Student: The target is an F5/8 type C domain-containing protein from Digenea, possibly just one domain of it: MVLEIDRTTVSSVLNRDIKQFGKAHLFDGNPETCWSSDSGSPQWIHISLKSPECINAIRIQFQGGFSGLDTTLEAWNDNEFVGRGKDAKATVELFPKDTNVLQTLPVSLSEPFLHYRIVFHSTTDFYGRVIVYQLSLQQS

The starting binder is a nanobody, numbered sequentially along its chain: DVQLQASGGGSVQAGGSLRLSCVASQNLSDFYFMGWYRQVPGSQRERVALIYDDKPKVAGSVEGRFTISRDNAKNSIYLQMNNLKPEDSAVYYCRAKARRSYWGQGTQVTVSS

Where do they meet?

Tutor: Mostly on target loops: Gly65, Gly68 to Asp70, Phe95 to Asp98 and Ser122 to Phe126, plus Glu93 on a strand. The binder uses its three variable loops, the CDRs, and framework Arg47. Every structure and outcome here is a model's prediction, untested by experiment.

Student: Each round alters the parent, the best design so far. Sort alanine in place of binder Phe33, with isoleucine in place of Val58: stronger binder, weaker binder or no change?

Tutor: A much weaker binder, as predicted, with no reliable pose. Phe33 in CDR1 rests against target Leu69 and Asp70, while Val58 in CDR2 only grazes target Phe126. Losing the ring is the likelier cause, though the swaps aren't separated.

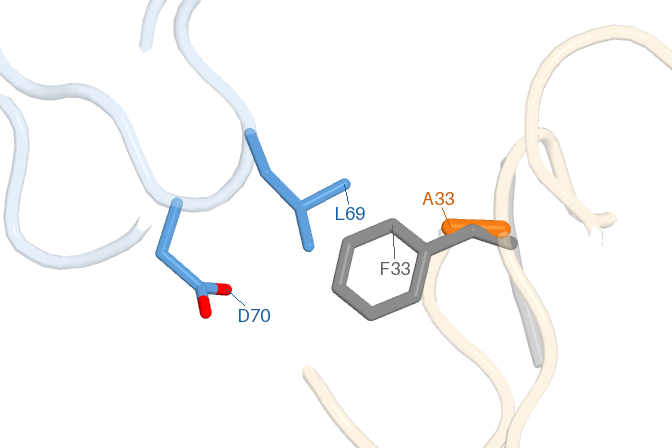
Alanine in place of binder Phe33 near target Leu69 and Asp70, with the old side chain gray, the new orange and the target blue. These views use one predicted model apiece and draw its polar contacts as dashes; the description keeps to bonds found in a majority of the models.

Student: How do phenylalanine in place of binder Tyr32 and arginine in place of Tyr52 alter the interaction?

Tutor: The predicted interaction is enhanced, making this the parent. Either CDR1 ring at 32 lies against target Phe95. In CDR2, Arg52 trades tyrosine's hydrogen bond to the target's Pro96 backbone for bonds to Ser67, Thr124 and the Gly68 backbone, which its long, donor-rich side chain can reach. Binder Lys55 gains a bond to target Asp98's backbone, while binder Lys57 loses its salt bridge to that residue.

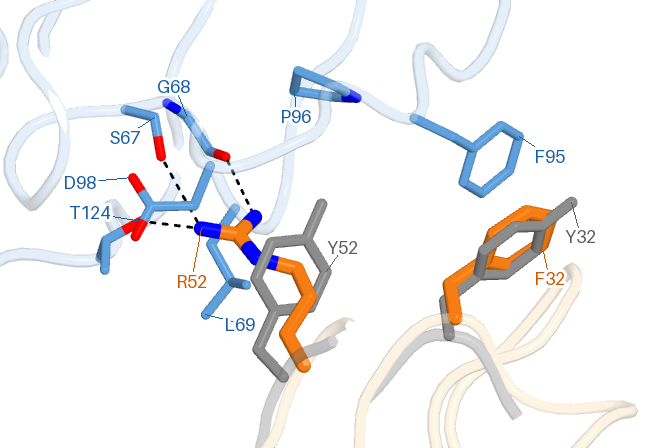
Binder Arg52 and Phe32 replacing tyrosines, near target Ser67, Gly68, Leu69, Phe95, Pro96, Asp98 and Thr124.

Student: Do isoleucine in place of binder Phe32 and phenylalanine in place of Leu50 leave binding better or worse than the parent's?

Tutor: Far worse in the prediction, with no trustworthy pose. Isoleucine takes away the ring facing target Phe95. Leu50 in CDR2 already fits against target Leu69 and Thr124, so a bulkier group may crowd them. Either could be responsible.

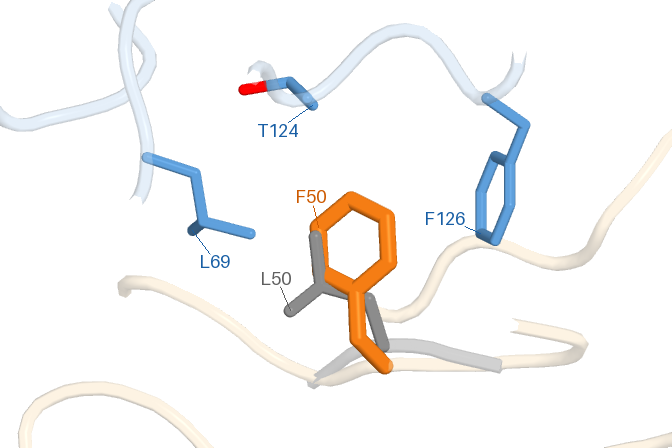
Phenylalanine in place of binder Leu50, overlaid on the parent's pose near target Leu69, Thr124 and Phe126.

Student: Stronger, weaker or unchanged with histidine in place of binder Phe33?

Tutor: Predicted to be much weaker, with no dependable pose. Histidine keeps a ring, but a smaller, more polar one, which probably covers the target's greasy Leu69 poorly.

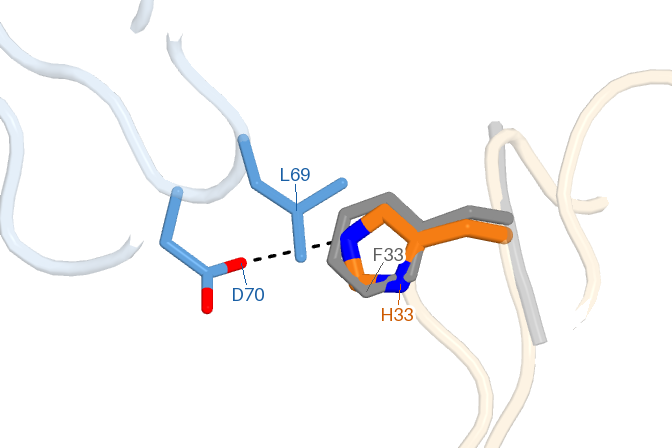
Histidine in place of binder Phe33, near target Leu69 and Asp70.

Student: What does arginine in place of binder Phe32 do to the interaction?

Tutor: It sharply diminishes it in the model, leaving no convincing pose. A flexible, charged side chain seems a poor substitute for a ring against target Phe95.

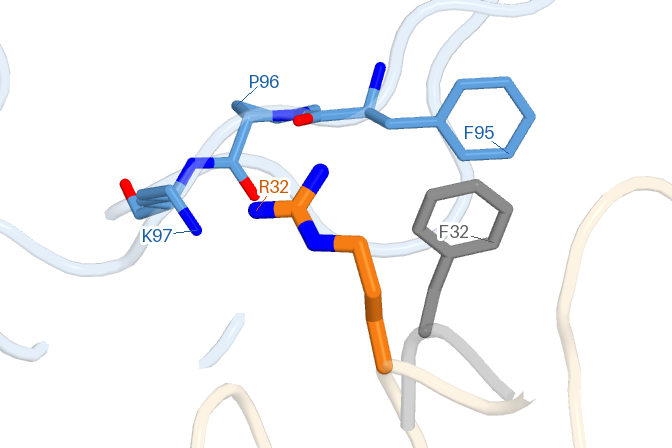
Arginine in place of binder Phe32, overlaid on the parent's pose near target Phe95, Pro96 and Lys97.

Student: Better or worse with methionine in place of binder Val58 and threonine in place of Arg99?

Tutor: Far worse, as computed, and the pose becomes uncertain. Val58 only brushes target Phe126, and Arg99 in CDR3 hardly reaches target Glu93. Such marginal contacts don't explain the loss.

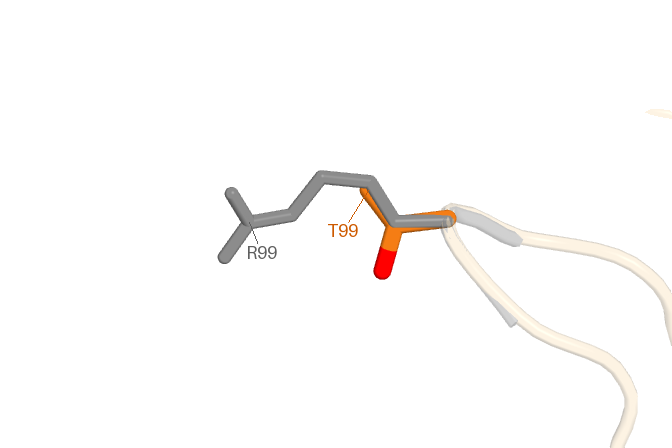
Threonine in place of binder Arg99, overlaid on the parent's pose, with no target residue close enough to draw.

Student: How would you sort tyrosine back in place of binder Arg52?

Tutor: As a weaker predicted binder. Tyrosine lies against target Leu69, Lys97, Asp98 and Thr124 and regains the Pro96 backbone bond, but arginine's bonds to Ser67, Gly68 and Thr124 disappear. This single swap suggests that arginine supplied the earlier gain.

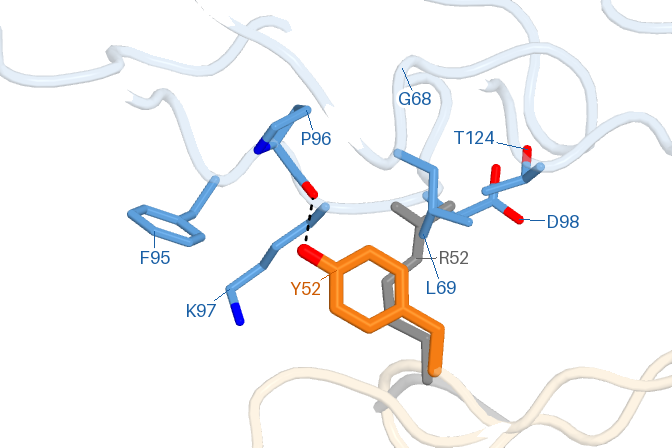
Tyrosine in place of binder Arg52, near target Gly68, Leu69, Phe95 to Asp98 and Thr124.

Student: How does tyrosine back in place of binder Phe32 alter the interaction?

Tutor: The modelled interaction is enhanced, so the parent now carries Tyr32 and Arg52. Both rings sit against target Phe95, and no new contact explains the hydroxyl's advantage. Phenylalanine apparently just rode along with arginine earlier.

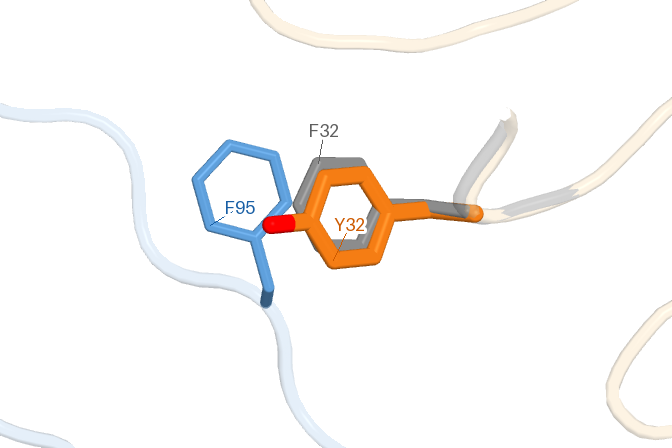
Tyrosine in place of binder Phe32, beside target Phe95.

Student: Is binding better or worse with aspartate in place of binder Ser29 and tyrosine in place of Phe33?

Tutor: Neither; predicted binding looks about equal, so the parent stays. Position 29 in CDR1 makes no lasting contact either way. Tyr33 keeps the ring on target Leu69 and adds a hydrogen bond to Asp70, but binder Arg47 loses its bond to the target's Thr124 backbone, perhaps offsetting that.

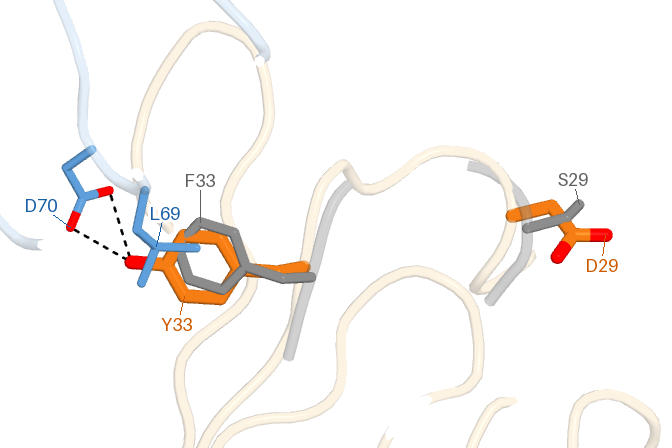
Binder Tyr33 and Asp29 replacing phenylalanine and serine, with target Leu69 and Asp70.

Student: Which bin takes tyrosine in place of binder Phe33 with glycine in place of Asp53?

Tutor: Much weaker, by prediction, with no secure pose. Tyr33 was tolerated in the previous round, so suspicion falls on glycine. Asp53 only skims target Lys97 and Asp98, but glycine may loosen CDR2, and it removes a negative charge near that lysine.

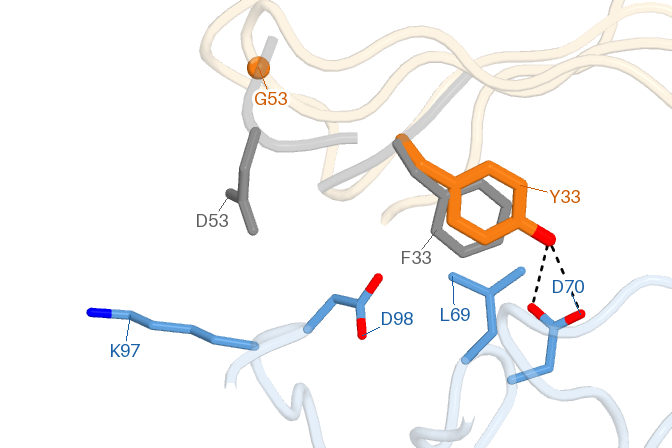
Binder Tyr33 and Gly53 replacing phenylalanine and aspartate, with target Leu69, Asp70, Lys97 and Asp98.

Student: What happens to the interaction with serine in place of binder Tyr32 and leucine in place of Arg52?

Tutor: It is greatly diminished in the prediction, and no pose is credible. Serine is probably too small to cover target Phe95, and leucine's side chain cannot hydrogen-bond to target Ser67, Gly68 or Thr124. Their shares of the loss are unknown.

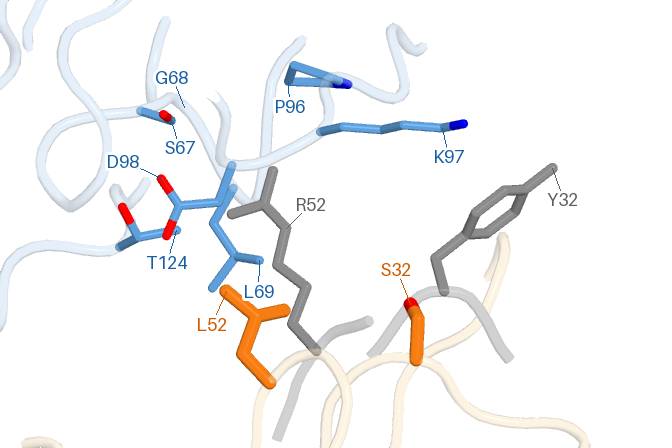
Binder Leu52 and Ser32 replacing arginine and tyrosine, with target Ser67 to Leu69, Pro96 to Asp98 and Thr124.

Student: Better or worse with arginine in place of binder Tyr32 and isoleucine in place of Arg52?

Tutor: Expected to be far worse, with no reliable pose. Isoleucine offers the target's loops no side-chain hydrogen bonds. But Arg32, facing target Phe95, already caused a large drop alone, so this says little about isoleucine.

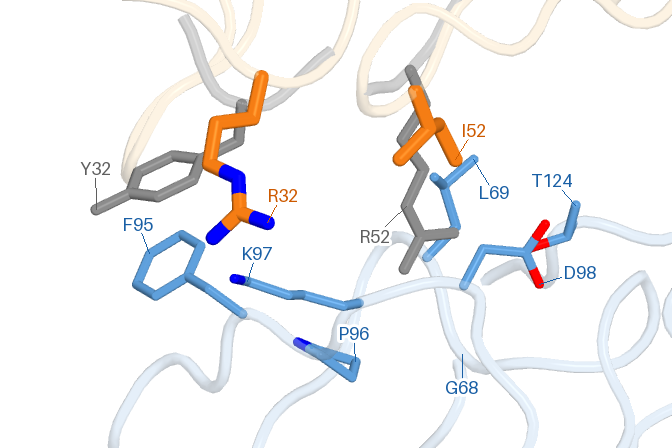
Binder Ile52 and Arg32 replacing arginine and tyrosine, overlaid on the parent's pose near target Gly68, Leu69, Phe95 to Asp98 and Thr124.

Student: Sort isoleucine in place of binder Phe33 with glutamine in place of Asp53.

Tutor: A much weaker predicted binder, its pose in doubt. Isoleucine is hydrophobic but lacks a flat face for target Leu69, and glutamine drops the charge near target Lys97. Either might matter.

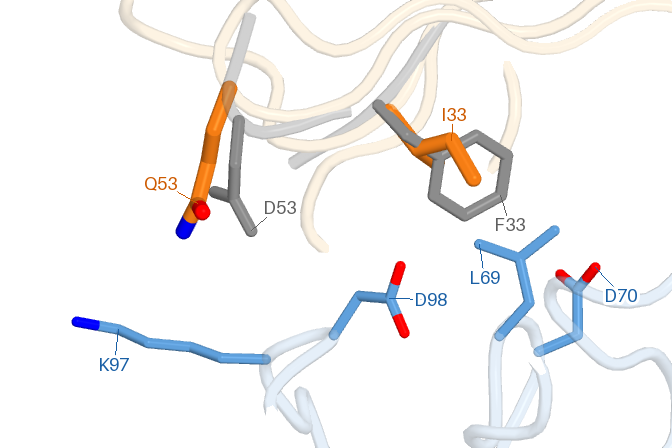
Binder Ile33 and Gln53 replacing phenylalanine and aspartate, overlaid on the parent's pose near target Leu69, Asp70, Lys97 and Asp98.

Student: How does isoleucine in place of binder Ala59 affect the interaction?

Tutor: The computed interaction is greatly diminished, with no settled pose. Ala59 in CDR2 sits directly against target Phe126, where there is probably no room for a larger, branched side chain.

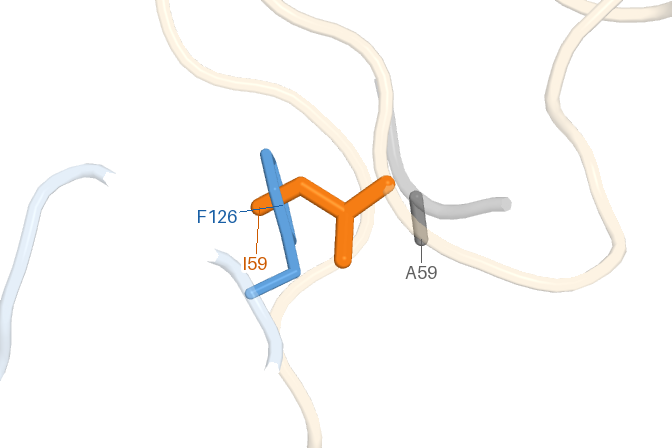
Isoleucine in place of binder Ala59, overlaid on the parent's pose beside target Phe126.

Student: Do proline in place of binder Ala98 and histidine in place of Arg99 leave binding better or worse?

Tutor: Far worse in the model, which cannot place the binder with confidence. These CDR3 residues only graze target Phe95 and Glu93, so contacts explain little. Proline might distort the loop beside binder Lys97, which pairs with target Glu93.

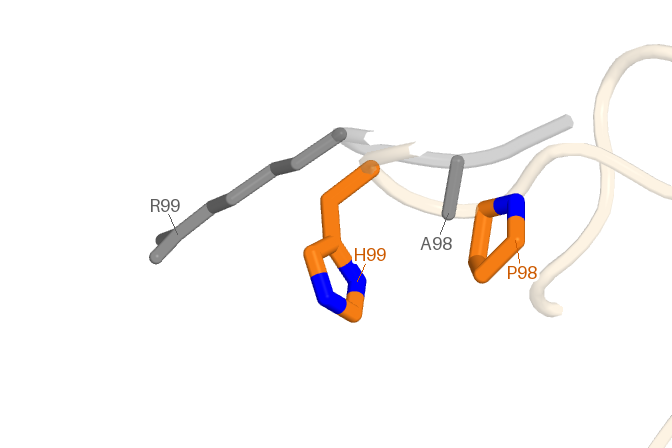
Binder Pro98 and His99 replacing alanine and arginine, overlaid on the parent's pose, with no target residue close enough to draw.

Student: Stronger, weaker or unchanged with aspartate in place of binder Tyr32 and lysine in place of Arg52?

Tutor: Predicted to be much weaker. The binder shifts, neither new residue keeps a steady hold, and its Arg47 loses the bond to the target's Thr124 backbone. Lysine preserves the charge without arginine's broad bonding tip, but losing the ring against target Phe95 could suffice.

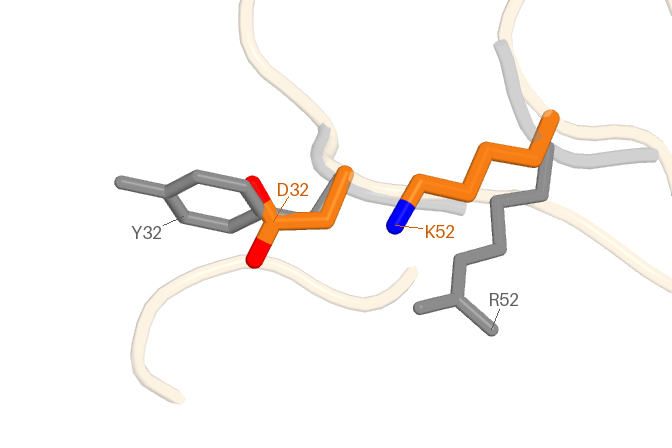
Binder Lys52 and Asp32 replacing arginine and tyrosine, with the old binder overlaid on the new pose and no target residue close enough to draw.

Student: How do histidine in place of binder Arg52 and aspartate in place of Arg100 alter the interaction?

Tutor: The predicted interaction is enhanced, and this becomes the parent. His52 gives up arginine's bonds, nestles against target Leu69, Lys97 and Asp98, and hydrogen-bonds to the Pro96 backbone. Binder Tyr32 gains contact with target Leu69, Phe33 with Asp70, and Asp53 bonds to the Asp98 backbone, though binder Arg47 loses its Thr124 bond. The compact ring may let its neighbors settle closer. Position 100 in CDR3 has no steady contact before or after, but its charge reversal could contribute.

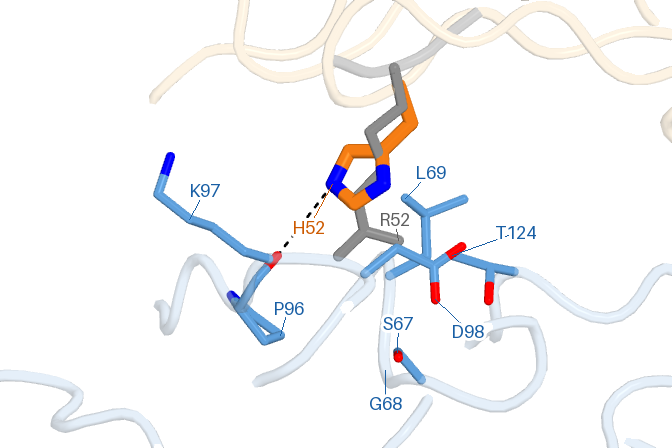
Histidine in place of binder Arg52, near target Ser67 to Leu69, Pro96 to Asp98 and Thr124.

Student: Better or worse with asparagine in place of binder Lys97?

Tutor: Far worse, as predicted, with no dependable pose. This CDR3 lysine forms a salt bridge with target Glu93, which short, neutral asparagine cannot reproduce.

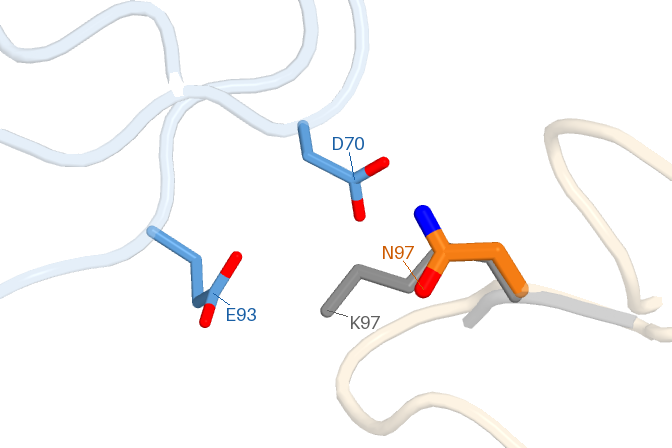
Asparagine in place of binder Lys97, overlaid on the parent's pose near target Asp70 and Glu93.

Student: Which design comes out best overall?

Tutor: The one differing from the start only by His52 and Asp100. It is predicted to bind far better, with a confidently modelled interface: DVQLQASGGGSVQAGGSLRLSCVASQNLSDFYFMGWYRQVPGSQRERVALIHDDKPKVAGSVEGRFTISRDNAKNSIYLQMNNLKPEDSAVYYCRAKARDSYWGQGTQVTVSS

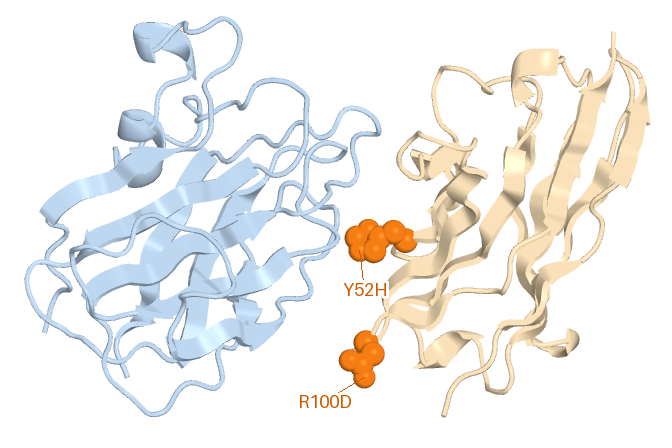
The final complex, target pale blue and binder pale orange, with side chains that differ from the start as orange spheres.

Student: So what does this target want from a binder?

Tutor: The predictions favor aromatic rings at binder 32 and 33: tyrosine against target Phe95, and phenylalanine or tyrosine against Leu69 and Asp70. At binder 52 they favor a side chain that both packs and hydrogen-bonds. Arginine beats tyrosine, and histidine, accompanied by Asp100, does best.

Around that core, the best model pairs binder Lys97 with target Glu93, Arg95 with Asp70 and Lys57 with Asp98, though only Lys97 is probed by a swap. Binder Leu50 meets target Leu69, Asp53 meets Lys97 and Asp98, and Arg47 and little Ala59 meet Phe126.

The predictions disfavor arginine at binder 32, histidine at 33, bulk at 59 and loss of the lysine at 97. Other non-aromatic residues at 32 or 33, and changes at 50, 53, 58, 98 or 99, also fare badly, but only in paired swaps, so those warnings are less certain.